Client: The target is the tRNA-binding domain of the phenylalanine--tRNA ligase beta subunit from Parasynechococcus marenigrum.

Target sequence: SARAKGVVVGFVKDREKHPNADKLSVCQVDIGSEESIQIVCGAKNVRAGLHVPVAMVGAELPAVNLTIKSGELRGVSSNGMICSLSELGLATESDGIAELDALTDELPALGAPVA

Starting minibinder: NSVLEKIYSGGFTEKQQILLVQLYENLMEGPDWYFGFNVQIILNIVDSVVEDEDKQEYLKKLFIDRLEDIYDNADEVTDEDIEEFVEDLIEDVQ

Predicted structure:
């Protein structure tokens, strides 16, 4: 089957509460580029300091039949998706975003492909 | 008649039907868990079904705002509210 494309290792540098949505987080995610990517995330386990799979805009996730698009959520831009293992086709069920730190002691470099 | 009957009879492609069913099932299971995924489903559906760019932007804003309300108020959202949400999306994209 087709593999996910455009999913890379990211690091959540900052997590703040969404100004207009109490249960959402506005995350600044470092993927090894000069500027962070801003992603709005609803996962209960998101926090600063995590290494996570980041689907960049244009990423294709065949396990869930999605192409990742940018969006605006109540005035706040979201330019990617922080993924669970199931969204990547790496598990049948997931309990939140994948915490890569818990899955391996030897993480690839930021921006390196995850799947 | 059920939301599923409307999805399958609505003239959507098979890929669009799969996404709409997934959105419905996600929300019925628990709207507060799948937010990012559900946002992406809405964006993908609107872009694939709606041809007019202004209508795309209007519907994306409308349904993402409503999804955020569902997410923020998940303890109070009923199955009927979720059914209405999905039915409105199906109707409005066409």
């Amino acid at each position: 089957s087709a593999r996910a494309k455009g999913v890379v290792v990211g690091f959540v540098k900052d997590r703040e509460k969404h100004p207009n949505a109490d249960k959402l987080s506005v995350c600044q995610v470092d993927i090894g580029s000069e500027e962070s990517i801003q992603i709005v995330c609803g996962a209960k386990n998101v926090r600063a300091g995590l290494h996570v799979p980041v689907a960049m805009v244009g990423a294709e996730l065949p396990a869930v039949n999605l192409t990742i698009k940018s969006g605006e959520l109540r005035g706040v831009s979201s330019n990617g998706m922080i993924c669970s293992l199931s969204e990547l086709g790496l598990a049948t069920e997931s309990d939140g975003i994948a915490e890569l730190d818990a899955l391996t002691d030897e993480l690839p470099a930021l921006g390196a492909p995850v799947a | 008649n059920s939301v599923l009957e409307k999805i399958y009879s609505g003239g959507f492609t098979e890929k669009q039907q799969i996404l709409l069913v997934q959105l419905y099932e996600n929300l019925m299971e628990g709207p507060d868990w799948y937010f990012g995924f559900n946002v992406q489903i809405i964006l993908n559906i609107v872009d694939s079904v709606v041809e007019d760019e202004d209508k795309q932007e209007y519907l994306k804003k409308l349904f993402i705002d409503r999804l955020e309300d569902i997410y923020d108020n998940a303890d109070e959202v009923t199955d009927e509210d979720i059914e209405e949400f999905v039915e409105d999306l199906i109707e409005d994209v066409q």

Consultant: Every structure and binding outcome discussed here comes from computation, with no experimental measurement behind it.

Client: The first round puts N44Y into the binder's third helix. What happens?

Consultant: The modelled interface deteriorates sharply. Asn44 hydrogen-bonds to the backbone of target Thr67 and rests against Leu66 and Lys69. Tyrosine keeps only the Leu66 contact, so its ring may be too bulky here.

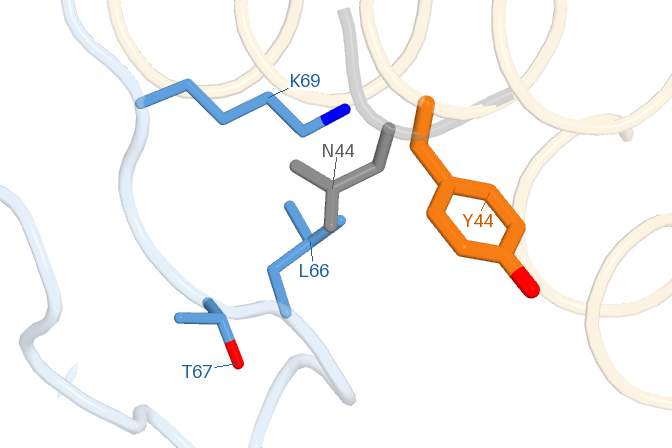
N44Y beside target Leu66, Thr67 and Lys69, with the old side chain gray, the new one orange and target residues blue. The close-ups each come from a single predicted structure, whose polar contacts are dashed; the text goes by what most predictions agree on, which may be fewer bonds.

Client: What about D47W, a turn along that helix?

Consultant: The modelled interaction gets weaker. Tryptophan still touches target Lys69, but cannot replace the salt bridge that Asp47 makes with it.

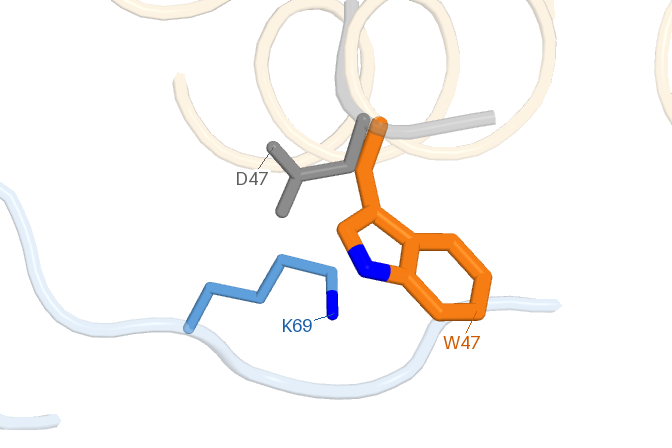
D47W beside target Lys69.

Client: And a smaller ring, D47F?

Consultant: Again the modelled interface deteriorates. Phenylalanine also meets target Lys69 without pairing its charge, and binder Tyr71 loses its hold on target Gly42.

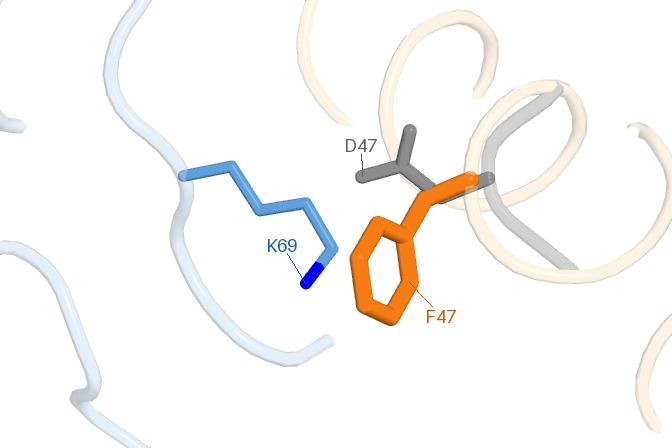
D47F next to target Lys69.

Client: How does N44L fare?

Consultant: The modelled interaction gets much weaker. Leucine's side chain cannot hydrogen-bond to target Thr67, but the binder has no reliable predicted placement, so the cause is uncertain.

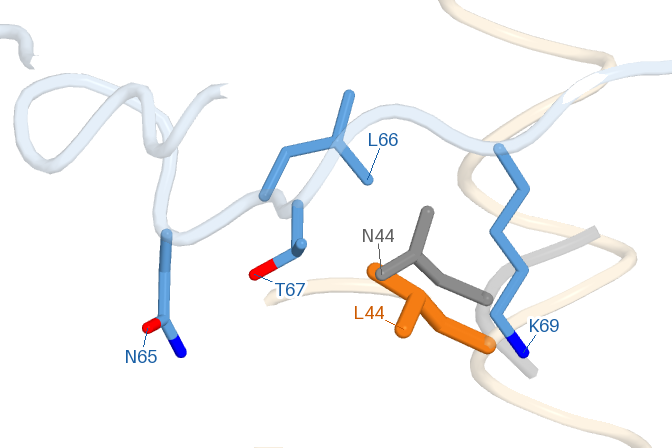
N44L near target Leu66, Thr67 and Lys69.

Client: What does F35R do, early in the third helix?

Consultant: It leaves the modelled interface about level. Phe35 lies against target Leu24 and Leu73, while arginine retains only Leu24. Binder Val39 picks up Leu73, which may compensate.

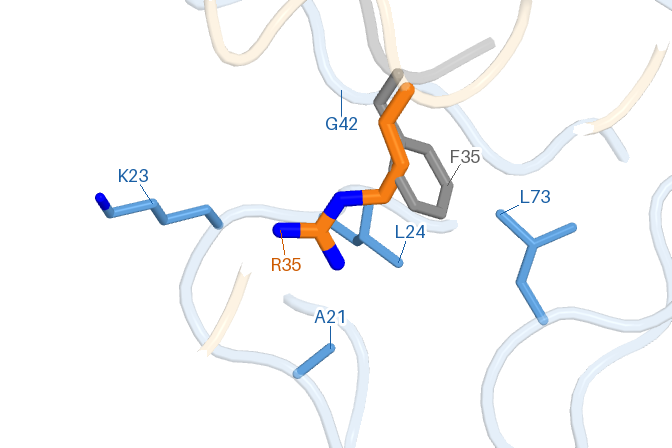
F35R with target Leu24 and Leu73.

Client: Next is D47I.

Consultant: The modelled interface deteriorates badly. No dependable bound arrangement emerges, though losing the charge that pairs with target Lys69 plausibly contributes.

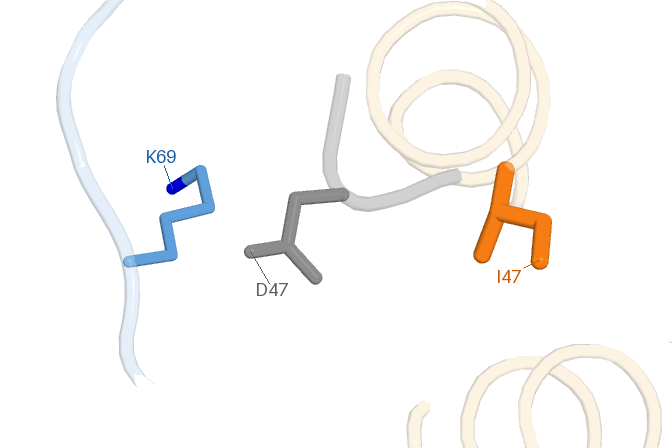
D47I, laid onto the earlier design's pose, beside target Lys69.

Client: And D65Q, in the fourth helix?

Consultant: The modelled interaction hardly changes. Asp65 has a salt bridge and a backbone hydrogen bond with target Arg74, which glutamine only grazes. Binder Glu68 and Asp69 also pair with that arginine, perhaps making this acid dispensable.

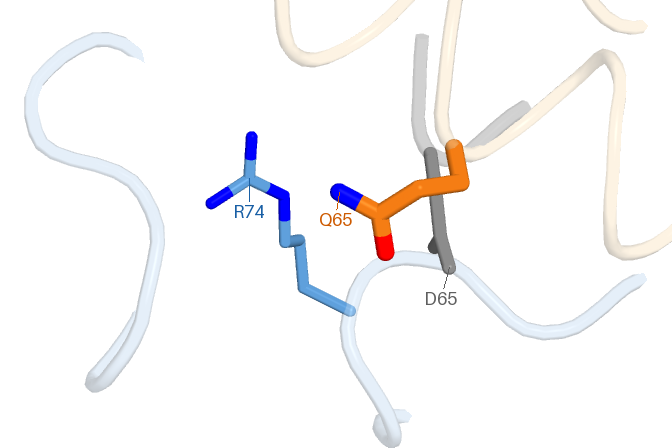
D65Q beside target Arg74.

Client: Back in the third helix, what comes of Q40Y?

Consultant: A much weaker modelled interaction. Gln40 fits against target Leu66 and Ile68 and hydrogen-bonds to the Lys69 backbone. The tyrosine variant cannot be placed with confidence, leaving no new contacts to interpret.

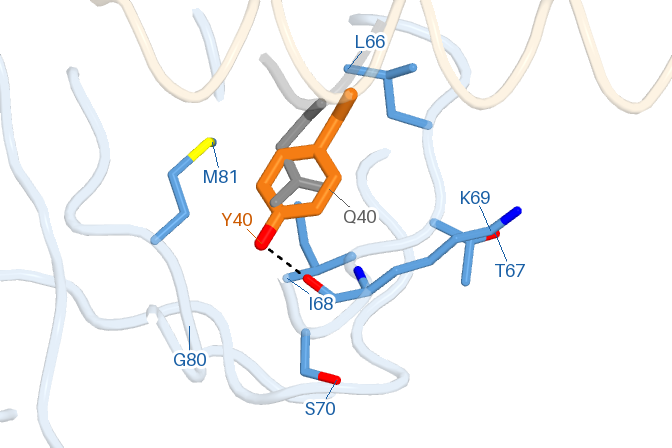
Q40Y among target Leu66, Ile68 and Lys69.

Client: What about its neighbor, I41V?

Consultant: The modelled interface holds steady. Both side chains only brush target Leu66, so trimming a carbon probably matters little. The starting design remains the current lead.

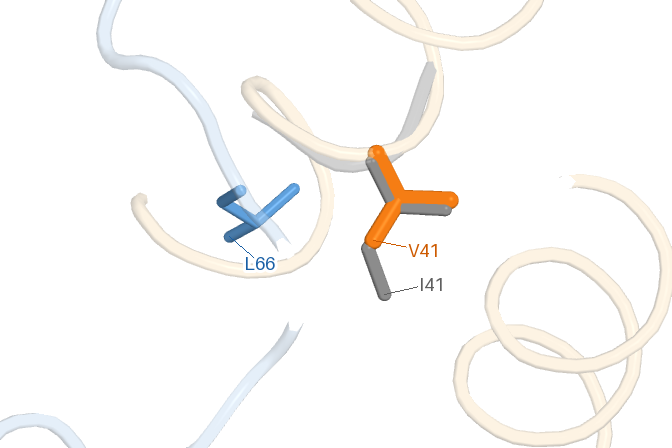
I41V near target Leu66.

Client: How about F37L, in the same helix?

Consultant: The modelled interface improves, and this becomes the current lead. Phe37 touches target Val64, Leu66 and Glu87, whereas leucine keeps just Val64. Binder Ile41 now meets target Leu66, and binder Gln40 shifts its packing from Leu66 to Lys69. The smaller side chain may let the helix settle better.

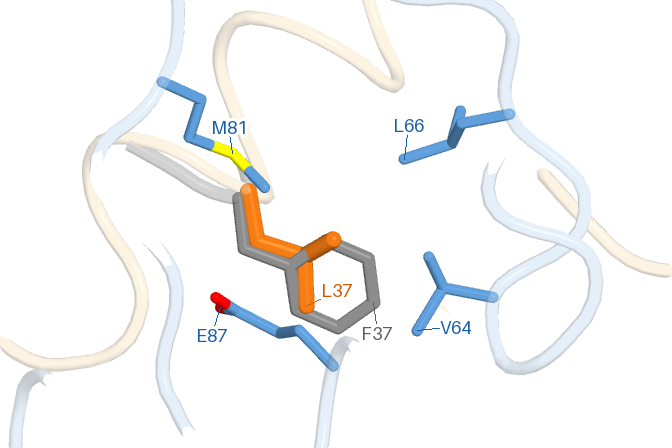
F37L with target Val64, Leu66 and Glu87.

Client: On that lead, this round combines I18M, in the second helix, with D47N.

Consultant: The modelled interaction gets far weaker. Binder position 18 skims target Asn65 either way, while Asn47 touches target Lys69 without the salt bridge. The lost charge fits the other results at 47, but neither substitution is tested alone.

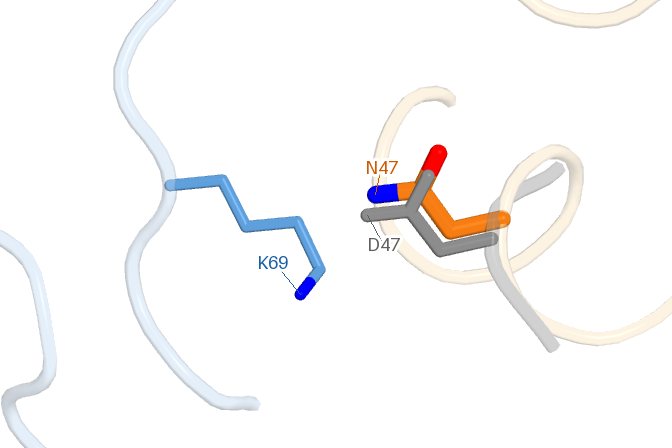
D47N beside target Lys69.

Client: What does N44Y do with Leu37 in place?

Consultant: The modelled interface deteriorates. As before, tyrosine keeps target Leu66 but gives up Lys69 and the hydrogen bond to Thr67. Binder Asp47 again loses its packing against Lys69, suggesting that the ring disturbs its neighbors.

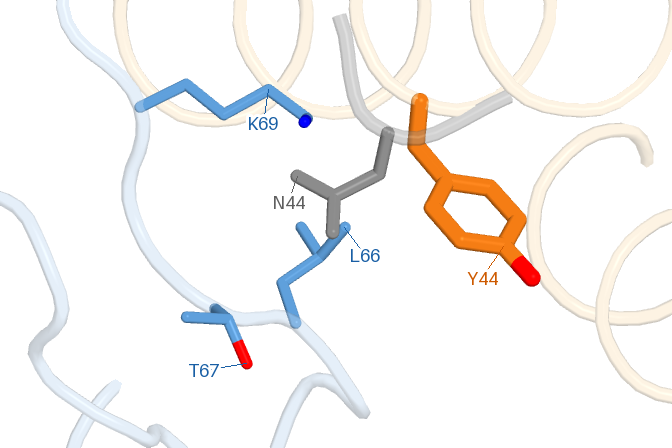
N44Y with target Leu66, Thr67 and Lys69.

Client: And Q40Y on this lead?

Consultant: The modelled interaction becomes much weaker. Tyrosine preserves glutamine's contacts with target Ile68 and Lys69, hydrogen bond included, and even reaches Met81 and bonds to the Gly80 backbone. Binder Asn44 loses touch with Lys69, but the contacts do not explain so large a drop.

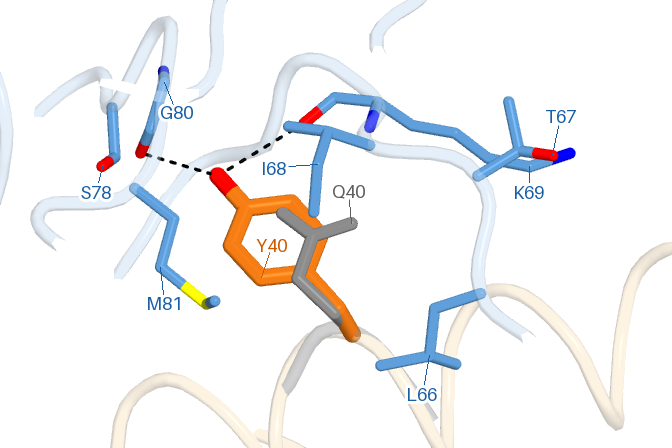
Q40Y among target Ile68, Lys69, Gly80 and Met81.

Client: What follows from K15T, in the second helix?

Consultant: Essentially no change in the modelled interface. Lys15 scarcely reaches target Asn65, and threonine makes no lasting contact, so there seems little to lose.

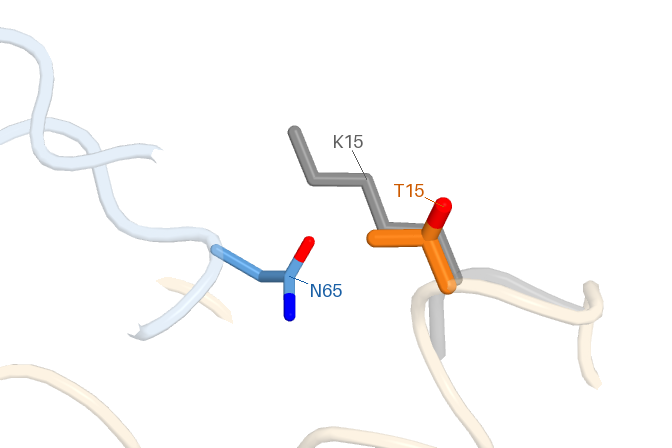
K15T near target Asn65.

Client: How does a shorter side chain at 40 do, Q40T?

Consultant: The modelled interface deteriorates severely, with no trustworthy placement for the binder. Threonine may be too short to reach the backbone of target Lys69. Taken with tyrosine, this suggests that glutamine's particular length and shape matter.

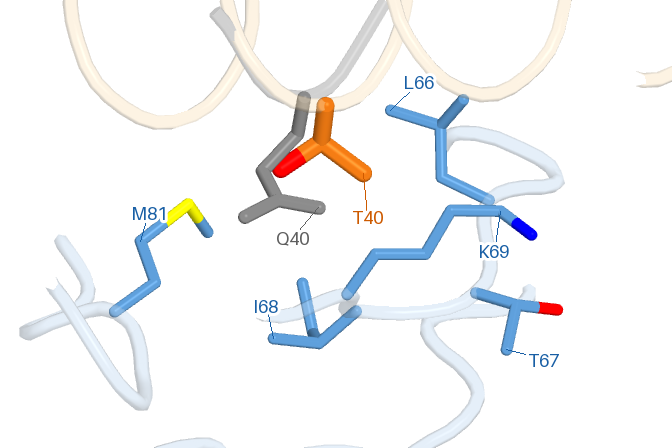
Q40T beside target Ile68 and Lys69.

Client: What about E68I, in the fourth helix?

Consultant: The modelled interaction gets stronger, so E68I joins F37L in the current lead. Binder Glu68 touches target Leu24 and forms a salt bridge with Arg74. Isoleucine gives up that bridge, but touches both residues and adds target Ala21 and Leu73. This largely nonpolar patch probably suits a hydrophobic side chain, while binder Asp65 and Asp69 still pair with the arginine.

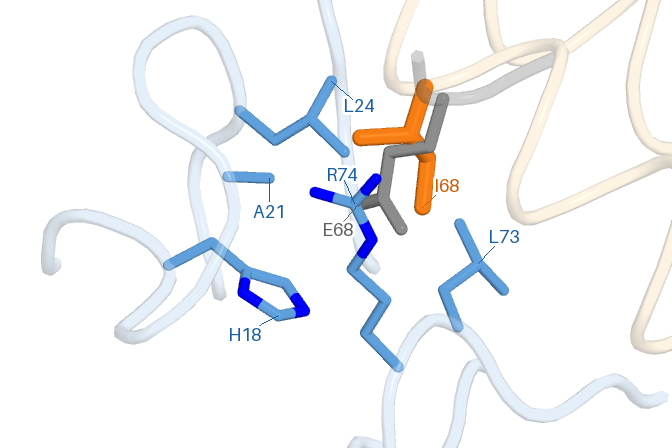
E68I among target Ala21, Leu24, Leu73 and Arg74.

Client: The next round pairs L37R with Y71H, in the third and fourth helices.

Consultant: Together they improve the modelled interface, and both enter the current lead. In the preceding lead, Leu37 touches target Val64 and Glu87. Arginine keeps both, adding a salt bridge to Glu87 and a hydrogen bond to Ser86.

Binder Tyr71 by this stage only grazes target Lys23, whereas histidine bonds to its backbone and nestles against Lys23, Leu24 and Gly42, much as tyrosine does in the starting design. Charge pairing and the smaller ring could each help, but their effects cannot be separated.

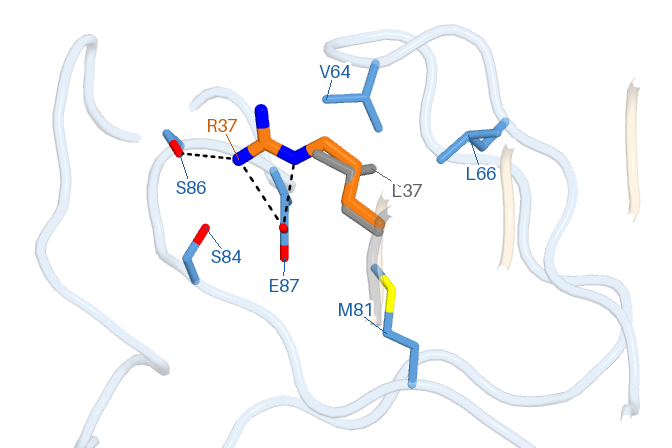
L37R with target Val64, Ser86 and Glu87.

Client: And N44L in this setting?

Consultant: The modelled interaction stays about the same, and the lead keeps Asn44. Leucine loses the bond to target Thr67 but still lies against Leu66 and Lys69. Binder Gln22 and His71 gain hydrogen bonds to target Asn65 and Gly42, respectively. Support elsewhere may cushion a substitution that is very costly in the starting design.

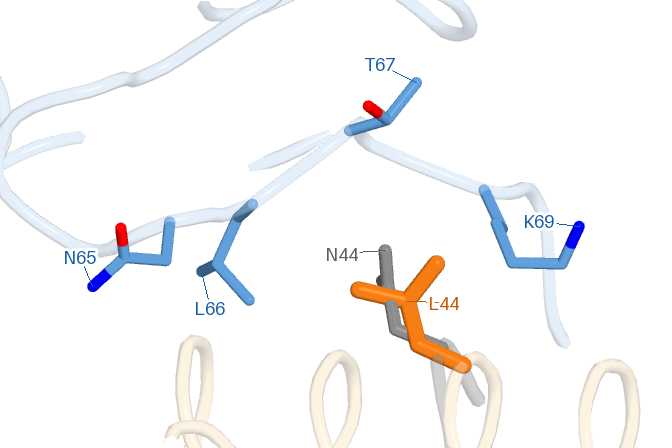
N44L beside target Asn65, Leu66, Thr67 and Lys69.

Client: Which design ranks highest overall?

Consultant: The one carrying F37R, E68I and Y71H relative to the start, with a far stronger modelled interaction.

Its sequence: NSVLEKIYSGGFTEKQQILLVQLYENLMEGPDWYFGRNVQIILNIVDSVVEDEDKQEYLKKLFIDRLIDIHDNADEVTDEDIEEFVEDLIEDVQ

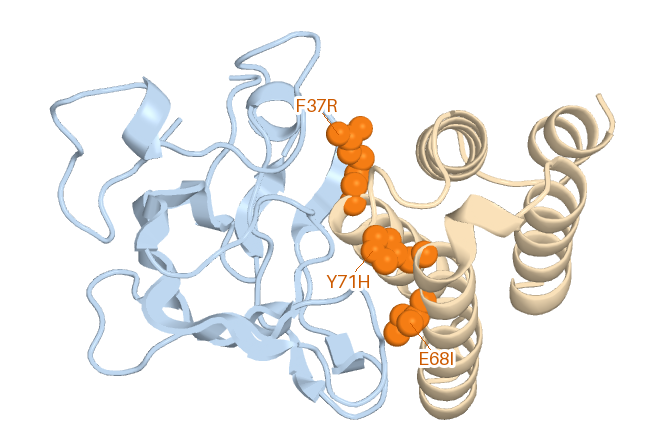
The whole final complex, with the target pale blue, the binder pale orange and side chains that differ from the start as orange spheres.

Client: What does this target want from a binder?

Consultant: In the binder's third helix, the predictions favor Gln40 and Asn44 hydrogen-bonding to the target backbone at Lys69 and Thr67, and an acidic Asp47 facing Lys69. In the fourth, they favor hydrophobic isoleucine at 68 against target Leu24 and Leu73, with nearby acids for Arg74. At binder position 37, leucine outranks phenylalanine, and arginine facing target Glu87 does better still when combined with histidine at 71 beside target Lys23.

Binder positions 15, 35, 41 and 65 tolerate the substitutions tried. The predictions argue against removing the charge at 47, putting tyrosine or threonine at 40, or putting tyrosine at 44, where leucine is tolerated only with the improved interface around it.